Biochemist: Our target is an acetyltransferase domain-containing protein, from a family of enzymes that move acetyl groups from acetyl-CoA to other molecules. These are the starting sequences.

Target: MEKVLTFRPVTVAEVFGAPDADTLISEYMAESGNPFLPQKPNVEYYRKAEESGAFHVIGAFSGERLVGFGSFVLTVIPHYSTVTASVESVFLLKEFRRGAAGFRLINAISQAAKDAGASGIYWGCRSGSRLETLFERVPRFTRMNTVFYEALA

Starting binder, a 92-residue minibinder: NEEIEILIDDLAEELFKDYGIDADIFIYKGKLYVDASLAGSPGYTMLDNNVPYEPSDNDVLKDYPVYNEEDVEEIKELLEQVKKDILEKLGR

Predicted starting complex, target first:
Amino acid sequence: MEKVLTFRPVTVAEVFGAPDADTLISEYMAESGNPFLPQKPNVEYYRKAEESGAFHVIGAFSGERLVGFGSFVLTVIPHYSTVTASVESVFLLKEFRRGAAGFRLINAISQAAKDAGASGIYWGCRSGSRLETLFERVPRFTRMNTVFYEALA
Amino acid sequence: NEEIEILIDDLAEELFKDYGIDADIFIYKGKLYVDASLAGSPGYTMLDNNVPYEPSDNDVLKDYPVYNEEDVEEIKELLEQVKKDILEKLGR
């Protein structure tokens, strides 16, 4: 039996080039996408953001198989002259969400943001999600903001 | 500790395979956190980010003190109690 999930930095090319990439991305977009927007990721945008050092991806692996990922964007907050991370995605294929796997992915994302120079990290979740419950229960997370969506078309 | 991570994941797999229960189980700063529910309920794991979730009296949402996070034997005994608690509430 292989070890539990492992986590390491990956490139955008690795995610979209993985053997199961179509399934992984399709399931992520179906679960996480805004229902008012086309579910077509802009790979070139992600690649350019990665190349600039602003966008980072952490892969979750079962053996050699990419089964999940997390990503974040680094920004400078001018008012405080600090670098922070904003999480763009957190995802595991559903069959891999048992036990400690989800929390380990969250921790791997935080560590990667810290390694990239962030002094803080912003987490988002859908209102009423089980992820929101985790953020409320675990004391290192602080609820700070509410975000509203307005369609402009 | 990899050995402790394996114990946690083995329990979560057993709960799913033998009892149809999805469980998030993890340790953070002196506590073991449990969030368990019957499999197939909307929002049944922590990464069901976009699935609506309404807490239920039938969920197991409980944390347990951990005195030494590196003590494999303490964690084994704790996980036996966690399994009992989960099955008492969610088992058929």

What does the site look like?

Structural biologist: The target offers a greasy patch, with Val90 and Leu92 on a strand and Ala100, Phe103 and Leu134 on helices. Around it sit many positive residues: Lys3, Arg97, Arg98, Arg104, Arg130, Arg137 and Arg140. The binder covers this with its first helix, a strand pair and a long loop. Both the structures and the outcomes we discuss are computed, not measured, so experiments could disagree.

Biochemist: Start in the binder's first helix, where Ile8 rests against the target's Gly99 and Ala100. What does Ile8Pro do?

Structural biologist: Predicted binding is greatly reduced, and the working design stays as it is. The model gives no pose for Pro8 that we can trust, so there are no new contacts to read. A likely reason is that proline disrupts helices.

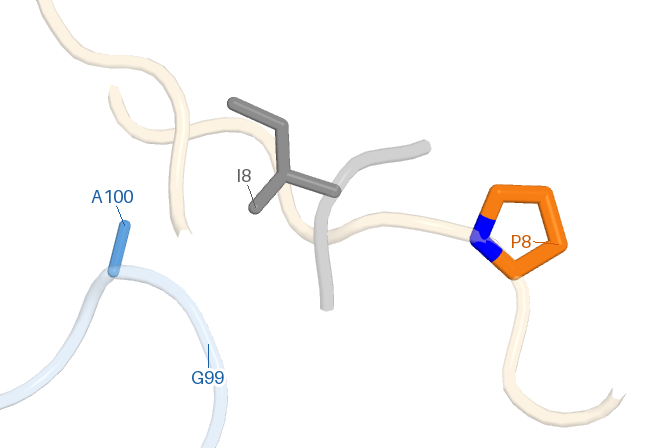
Ile8Pro in the binder's first helix, laid onto the earlier pose, with the old side chain gray, the new one orange and the target's Gly99 and Ala100 blue. Each close-up shows one of several predicted models, with close polar atoms joined by dashes; the text follows the consensus of the predictions, so the two can differ.

Biochemist: Now a group: Glu2Arg/Glu5Thr/Ile6Leu in the first helix, plus Leu47Gln in the long loop. Leu47 sits among the target's Val90, Leu92, Arg97 and Gly102.

Structural biologist: Computed binding goes down, so none of the four is kept. The binder shifts, and Gln47 leaves that pocket for Glu88 and the backbone of Val87. Thr5 still touches Arg104 but loses Glu5's salt bridge. Arg2 gains one with the target's Glu2, and Leu6 stays on Val4. Losing a greasy contact and a charge pair probably hurts, though the group can't say which swap matters most.

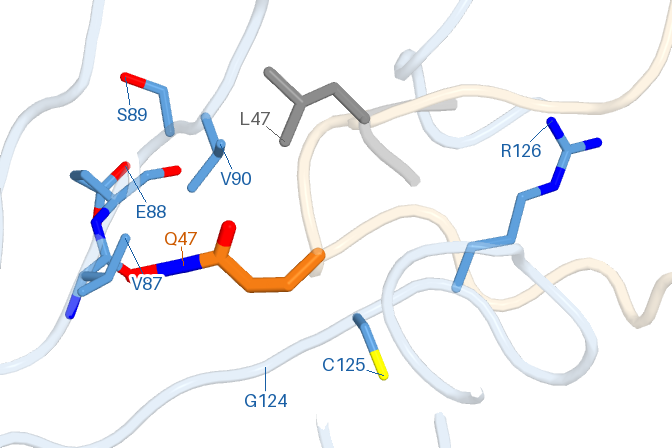
Leu47Gln in the binder's loop, with the old binder laid onto the new pose, near the target's Val87, Glu88 and Val90.

Biochemist: Next door, Met46 packs on the target's Gly102, Phe103, Ile106 and Leu134, while Asp48 pairs with Lys94 and Arg97 despite lying near the acidic Glu31. What about Met46Phe/Asp48Arg?

Structural biologist: Predicted binding is reduced, and the working design is unchanged. Phe46 ends up by Val87, Glu88, Trp123 and Gly124, away from its old pocket, and Arg48 has no steady contact. Arginine can't form salt bridges with Lys94 and Arg97, which may contribute, but the two swaps can't be separated.

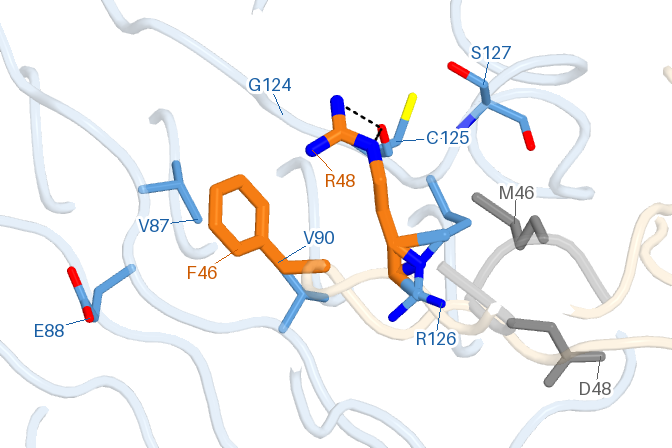
Met46Phe/Asp48Arg in the binder's loop, with the old binder laid onto the new pose, near the target's Val87, Glu88 and Gly124.

Biochemist: Take a bigger ring at 46, then, with a change in the first helix: Phe16Tyr/Met46Trp. Phe16 lies on the target's Arg98.

Structural biologist: This variant also has reduced predicted binding, so we don't carry it forward. Tyr16 still lies on Arg98, but Trp46 now rests on Gly124 and the whole pose moves. Leu47 loses Val90 and Leu92 as well. Tryptophan may simply be too bulky for methionine's place.

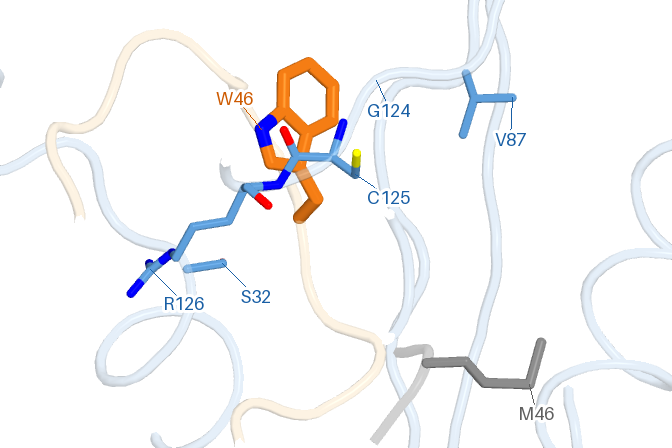
Met46Trp in the binder's loop, with the old binder laid onto the new pose, near the target's Ser32, Val87 and Gly124.

Biochemist: Asp9Asn/Ile25Arg/Phe26His/Thr45Asn spans the helix, the first strand and the loop. Asp9 bonds to the backbone of the target's Ala100 and pairs with Arg104. Ile25 holds Gly99 and Ala100 backbone to backbone, Phe26 fills the space by Ala100, Phe103, Leu134 and Val138, and Thr45 touches Arg97.

Structural biologist: Computed binding goes down sharply, and all four are dropped. No reliable pose comes out, so the new contacts are unknown. Asparagine lacks aspartate's charge, and histidine is more polar than phenylalanine; either could hurt, but the result belongs to the set.

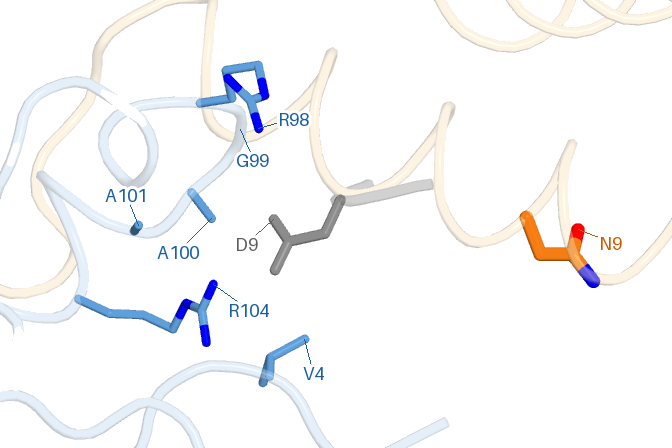
Asp9Asn in the binder's first helix, laid onto the earlier pose, near the target's Gly99, Ala100 and Arg104.

Biochemist: And Ala23Tyr/Asn49Leu? Ala23, on the first strand, bonds to the target's Gly99 through its backbone; Asn49, in the loop, packs on Cys125 and Leu131.

Structural biologist: There is a large drop in predicted binding, and the working design keeps both original residues. Again there is no trustworthy pose. Tyrosine is far larger than alanine, so crowding at the strand is one possible cause, but we can't tell the two swaps apart.

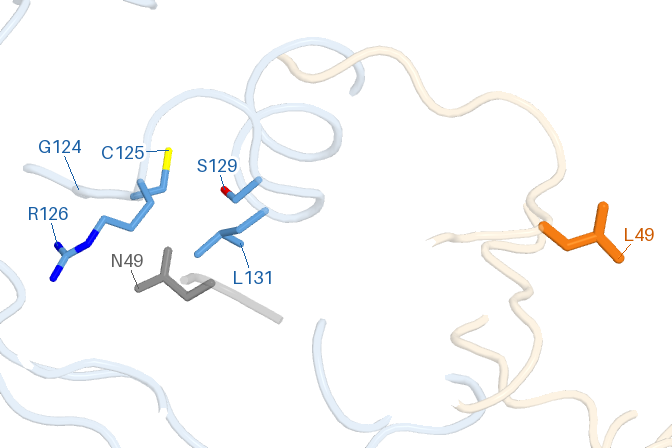
Asn49Leu in the binder's loop, laid onto the earlier pose, near the target's Cys125 and Leu131.

Biochemist: Back to position 9, with a single swap that keeps the charge: Asp9Glu.

Structural biologist: Predicted binding is improved, and Glu9 joins the working design. It keeps the bond to the backbone of Ala100 and now packs on the target's Lys3, although the salt bridge with Arg104 is gone. The longer acid probably gains by reaching that positive lysine.

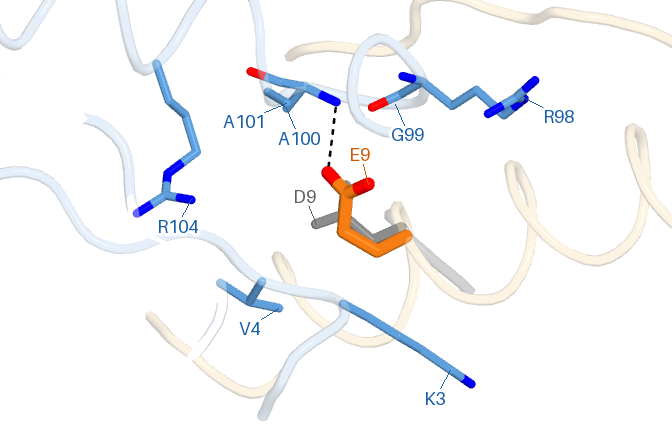
Asp9Glu in the binder's first helix, near the target's Lys3, Ala100 and Arg104.

Biochemist: Asp48 now pairs with the target's Lys94, with Glu31 still close by. Does Asp48Met, alone, relieve that?

Structural biologist: Computed binding goes down, so Asp48 stays. Met48 only grazes Ser32, and the pose shifts: Thr45 loses Arg97, and Met46 loses Gly102 and Phe103. Methionine has no charge to offer Lys94, which seems to cost more than easing the repulsion from Glu31 returns.

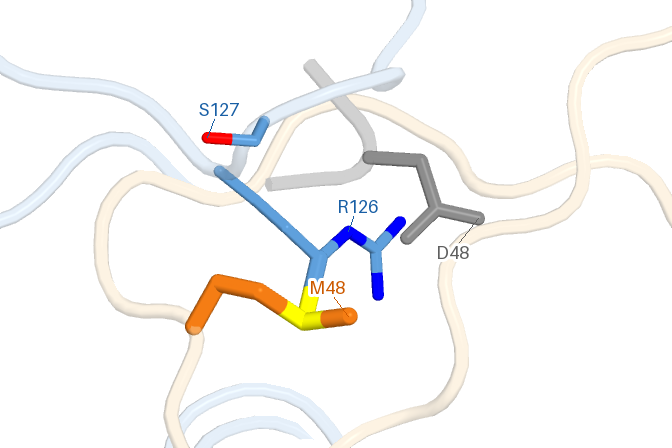
Asp48Met in the binder's loop, with the old binder laid onto the new pose, near the target's Arg126 and Ser127.

Biochemist: Another group: Glu2Leu/Asp24Glu/Tyr28Asp/Met46Ile. Glu2, at the start of the helix, has no steady contact. On the first strand, Asp24 skims Arg97 and Gly99, while Tyr28 packs on Phe103, Val138, Pro139 and Arg140.

Structural biologist: Predicted binding is improved, and all four swaps enter the working design. Leu2 finds the target's Val4, Asp28 forms a salt bridge with Arg140, and Ile46 keeps Gly102 and Leu134 without moving the pose. Glu24 still makes only light contact. New charge pairing and greasy contact plausibly help, but no single swap can take the credit.

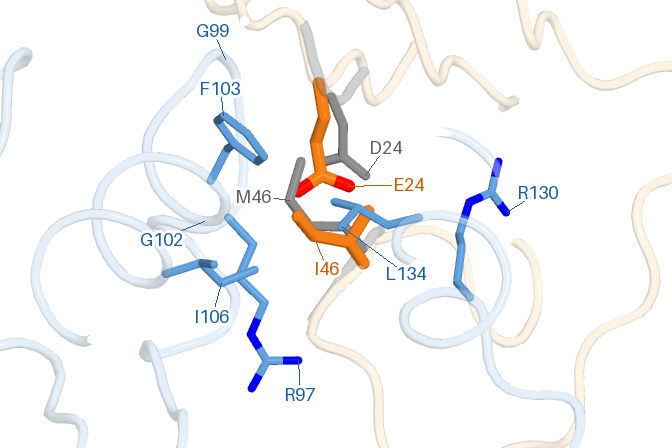
Met46Ile/Asp24Glu in the binder's loop and first strand, near the target's Arg97, Gly102 and Leu134.

Biochemist: What about Tyr44Arg/Thr45Ser in the loop? Tyr44 lightly touches the target's Lys94 and Arg130, and Thr45 packs on Arg97.

Structural biologist: Computed binding goes up, and the pair is carried forward. Arg44 bonds to Arg130 through its backbone, and Ser45 stays on Arg97. Nearby, Glu24 now packs on Arg98, and Ile46 reaches Arg130 and Leu131. Arginine beside positive residues isn't an obvious gain, so the contacts only partly explain this.

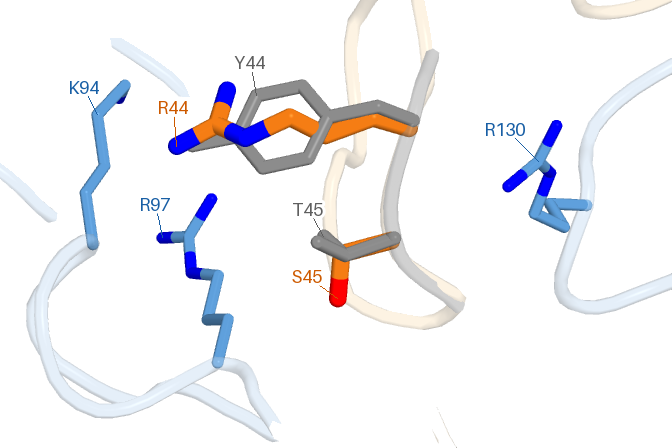
Thr45Ser/Tyr44Arg in the binder's loop, near the target's Lys94, Arg97 and Arg130.

Biochemist: Try Glu5Asp/Phe16Tyr in the helix with Tyr33Ile/Asp35Phe on the second strand. Glu5 pairs with the target's Arg104, Tyr33 packs on Arg137 and Val138, and Asp35 pairs with Arg130.

Structural biologist: Predicted binding is essentially unchanged, so the working design stands. Asp5 and Phe35 both give up salt bridges, and Ile33 barely meets Val138. In return, Phe35 spreads over Arg130, Thr133, Leu134 and Arg137. Greasy contact may be offsetting lost charge pairing, with Tyr16 still on Arg98.

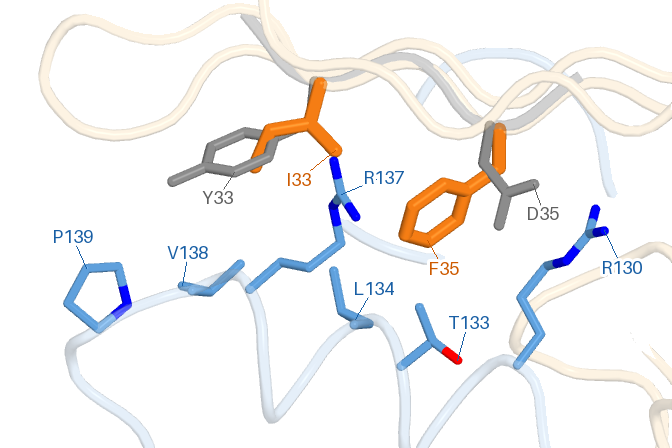
Asp35Phe/Tyr33Ile on the binder's second strand, near the target's Arg130, Leu134 and Arg137.

Biochemist: Now Glu9Arg/Asp22Glu. Glu9 sits on the target's Lys3 and Val4 and bonds to the backbone of Ala100; Asp22, on the first strand, pairs with Arg98.

Structural biologist: Predicted binding falls a long way, and neither swap is kept. Arg9 turns to the backbone of the target's Glu2, and the binder's Asp10 and Glu13 lose their salt bridges with Lys3. Glu22 finds no steady contact, though Glu13 picks up Arg98. A positive side chain near Lys3 likely repels it, but Asp22Glu may share the blame.

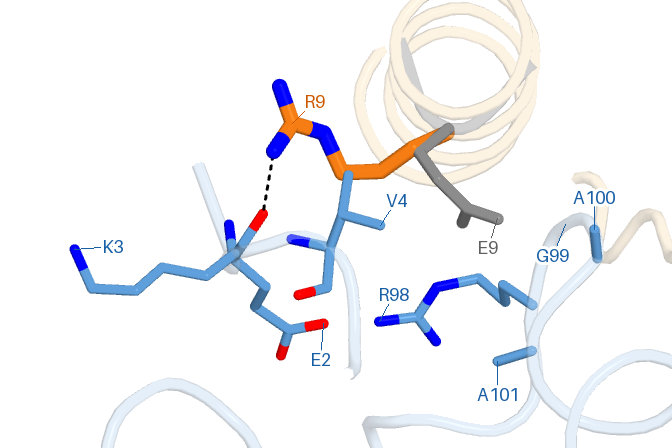
Glu9Arg in the binder's first helix, near the target's Glu2, Lys3 and Ala100.

Biochemist: On the first strand, Glu24 packs on the target's Arg98 and Phe26 fills the greasy pocket. What does Glu24Leu/Phe26Leu do?

Structural biologist: Computed binding drops steeply, so both originals remain. Leu26 holds only Phe103, losing Ala100, Leu134 and Val138, while Leu24 moves to Gly99. In the helix, Glu5 also loses its salt bridge with Arg104. Leucine is smaller than phenylalanine and probably fills the pocket less well, though the swaps came together.

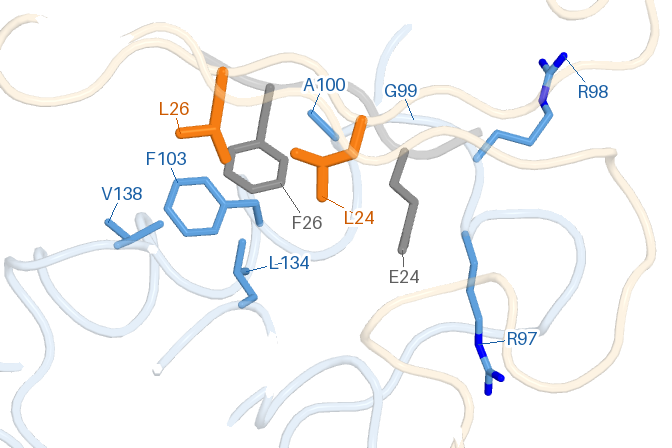
Phe26Leu/Glu24Leu on the binder's first strand, near the target's Arg98, Phe103 and Leu134.

Biochemist: Suppose two greasy side chains shrink at once: Phe26Ser/Ile46Ala. Ile46 now packs on the target's Gly102, Arg130, Leu131 and Leu134.

Structural biologist: Predicted binding is reduced, and the working design is kept. Ser26 touches only Phe103 and Ala46 only Leu131. The likely cost is lost greasy surface, shared between the two positions in a way we can't divide.

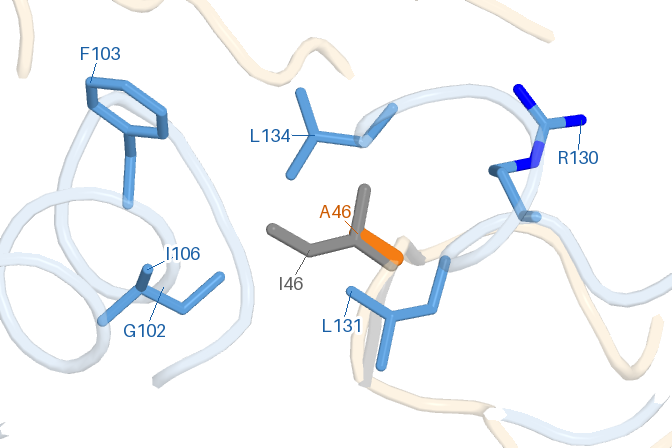
Ile46Ala in the binder's loop, near the target's Gly102, Leu131 and Leu134.

Biochemist: Consider Asp22His/Leu32Met. Asp22 pairs with the target's Arg98, and Leu32, on the second strand, has no steady contact.

Structural biologist: Computed binding goes up, and both swaps are adopted. Yet His22 only brushes Arg97 and Arg98, losing the salt bridge, and Met32 still touches nothing steadily. Glu13 does pack on Lys3, and Leu61 on Thr133, but these contacts don't really explain the gain.

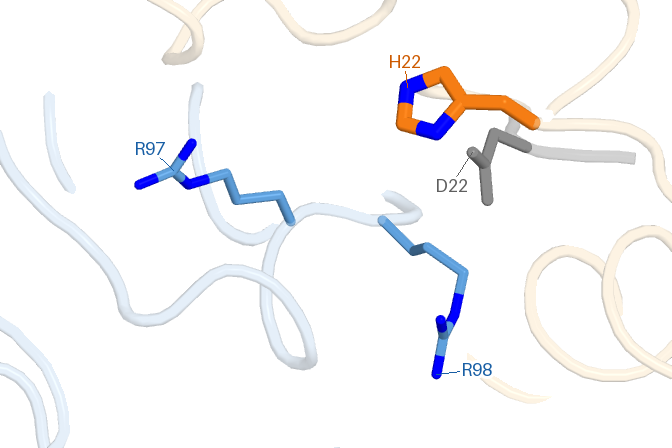
Asp22His on the binder's first strand, near the target's Arg97 and Arg98.

Biochemist: So where does the working design end up?

Structural biologist: This last version is the best overall, with predicted binding greatly improved over the start.

Final binder: NLEIEILIEDLAEELFKDYGIHAEIFIDKGKMYVDASLAGSPGRSILDNNVPYEPSDNDVLKDYPVYNEEDVEEIKELLEQVKKDILEKLGR

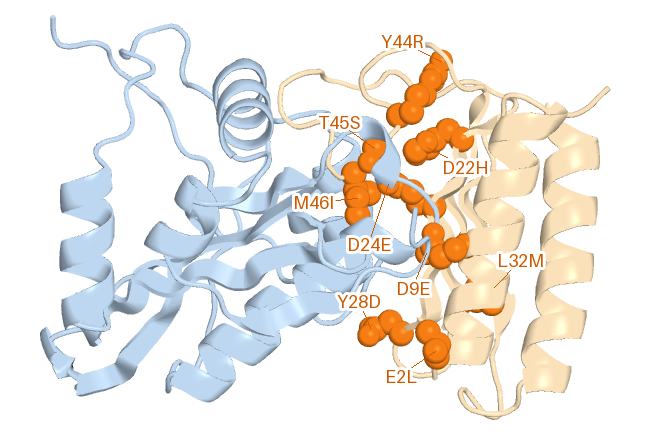
The whole final complex, with the target pale blue, the binder pale orange and the side chains that differ from the start shown as orange spheres.

Biochemist: What does this target want from a binder?

Structural biologist: The predictions favor greasy side chains at the center and acids around them. Phe26 should stay large and aromatic: histidine, leucine and serine all appear in weaker variants, though always with other swaps. Position 46 seems to want a mid-sized aliphatic residue. Isoleucine sits in an improved group, while phenylalanine, tryptophan and alanine sit in reduced ones. Leu47 looks worth keeping in its pocket, and Ile8 should not become proline.

Biochemist: And the charges?

Structural biologist: Position 9 wants an acid, with glutamate favored over aspartate by a swap made alone; arginine and asparagine appear only in much weaker groups. Asp48 is also worth keeping, since methionine alone lowers predicted binding. Asp28, facing Arg140, belongs to an improved group, so its own share is unknown. Acids aren't essential everywhere, though: Asp35Phe is tolerated within an unchanged group, and Asp22His within an improved one. Above all, avoid placing positive charge by Lys3, polar or undersized residues in the greasy pocket, and bulky rings at position 46.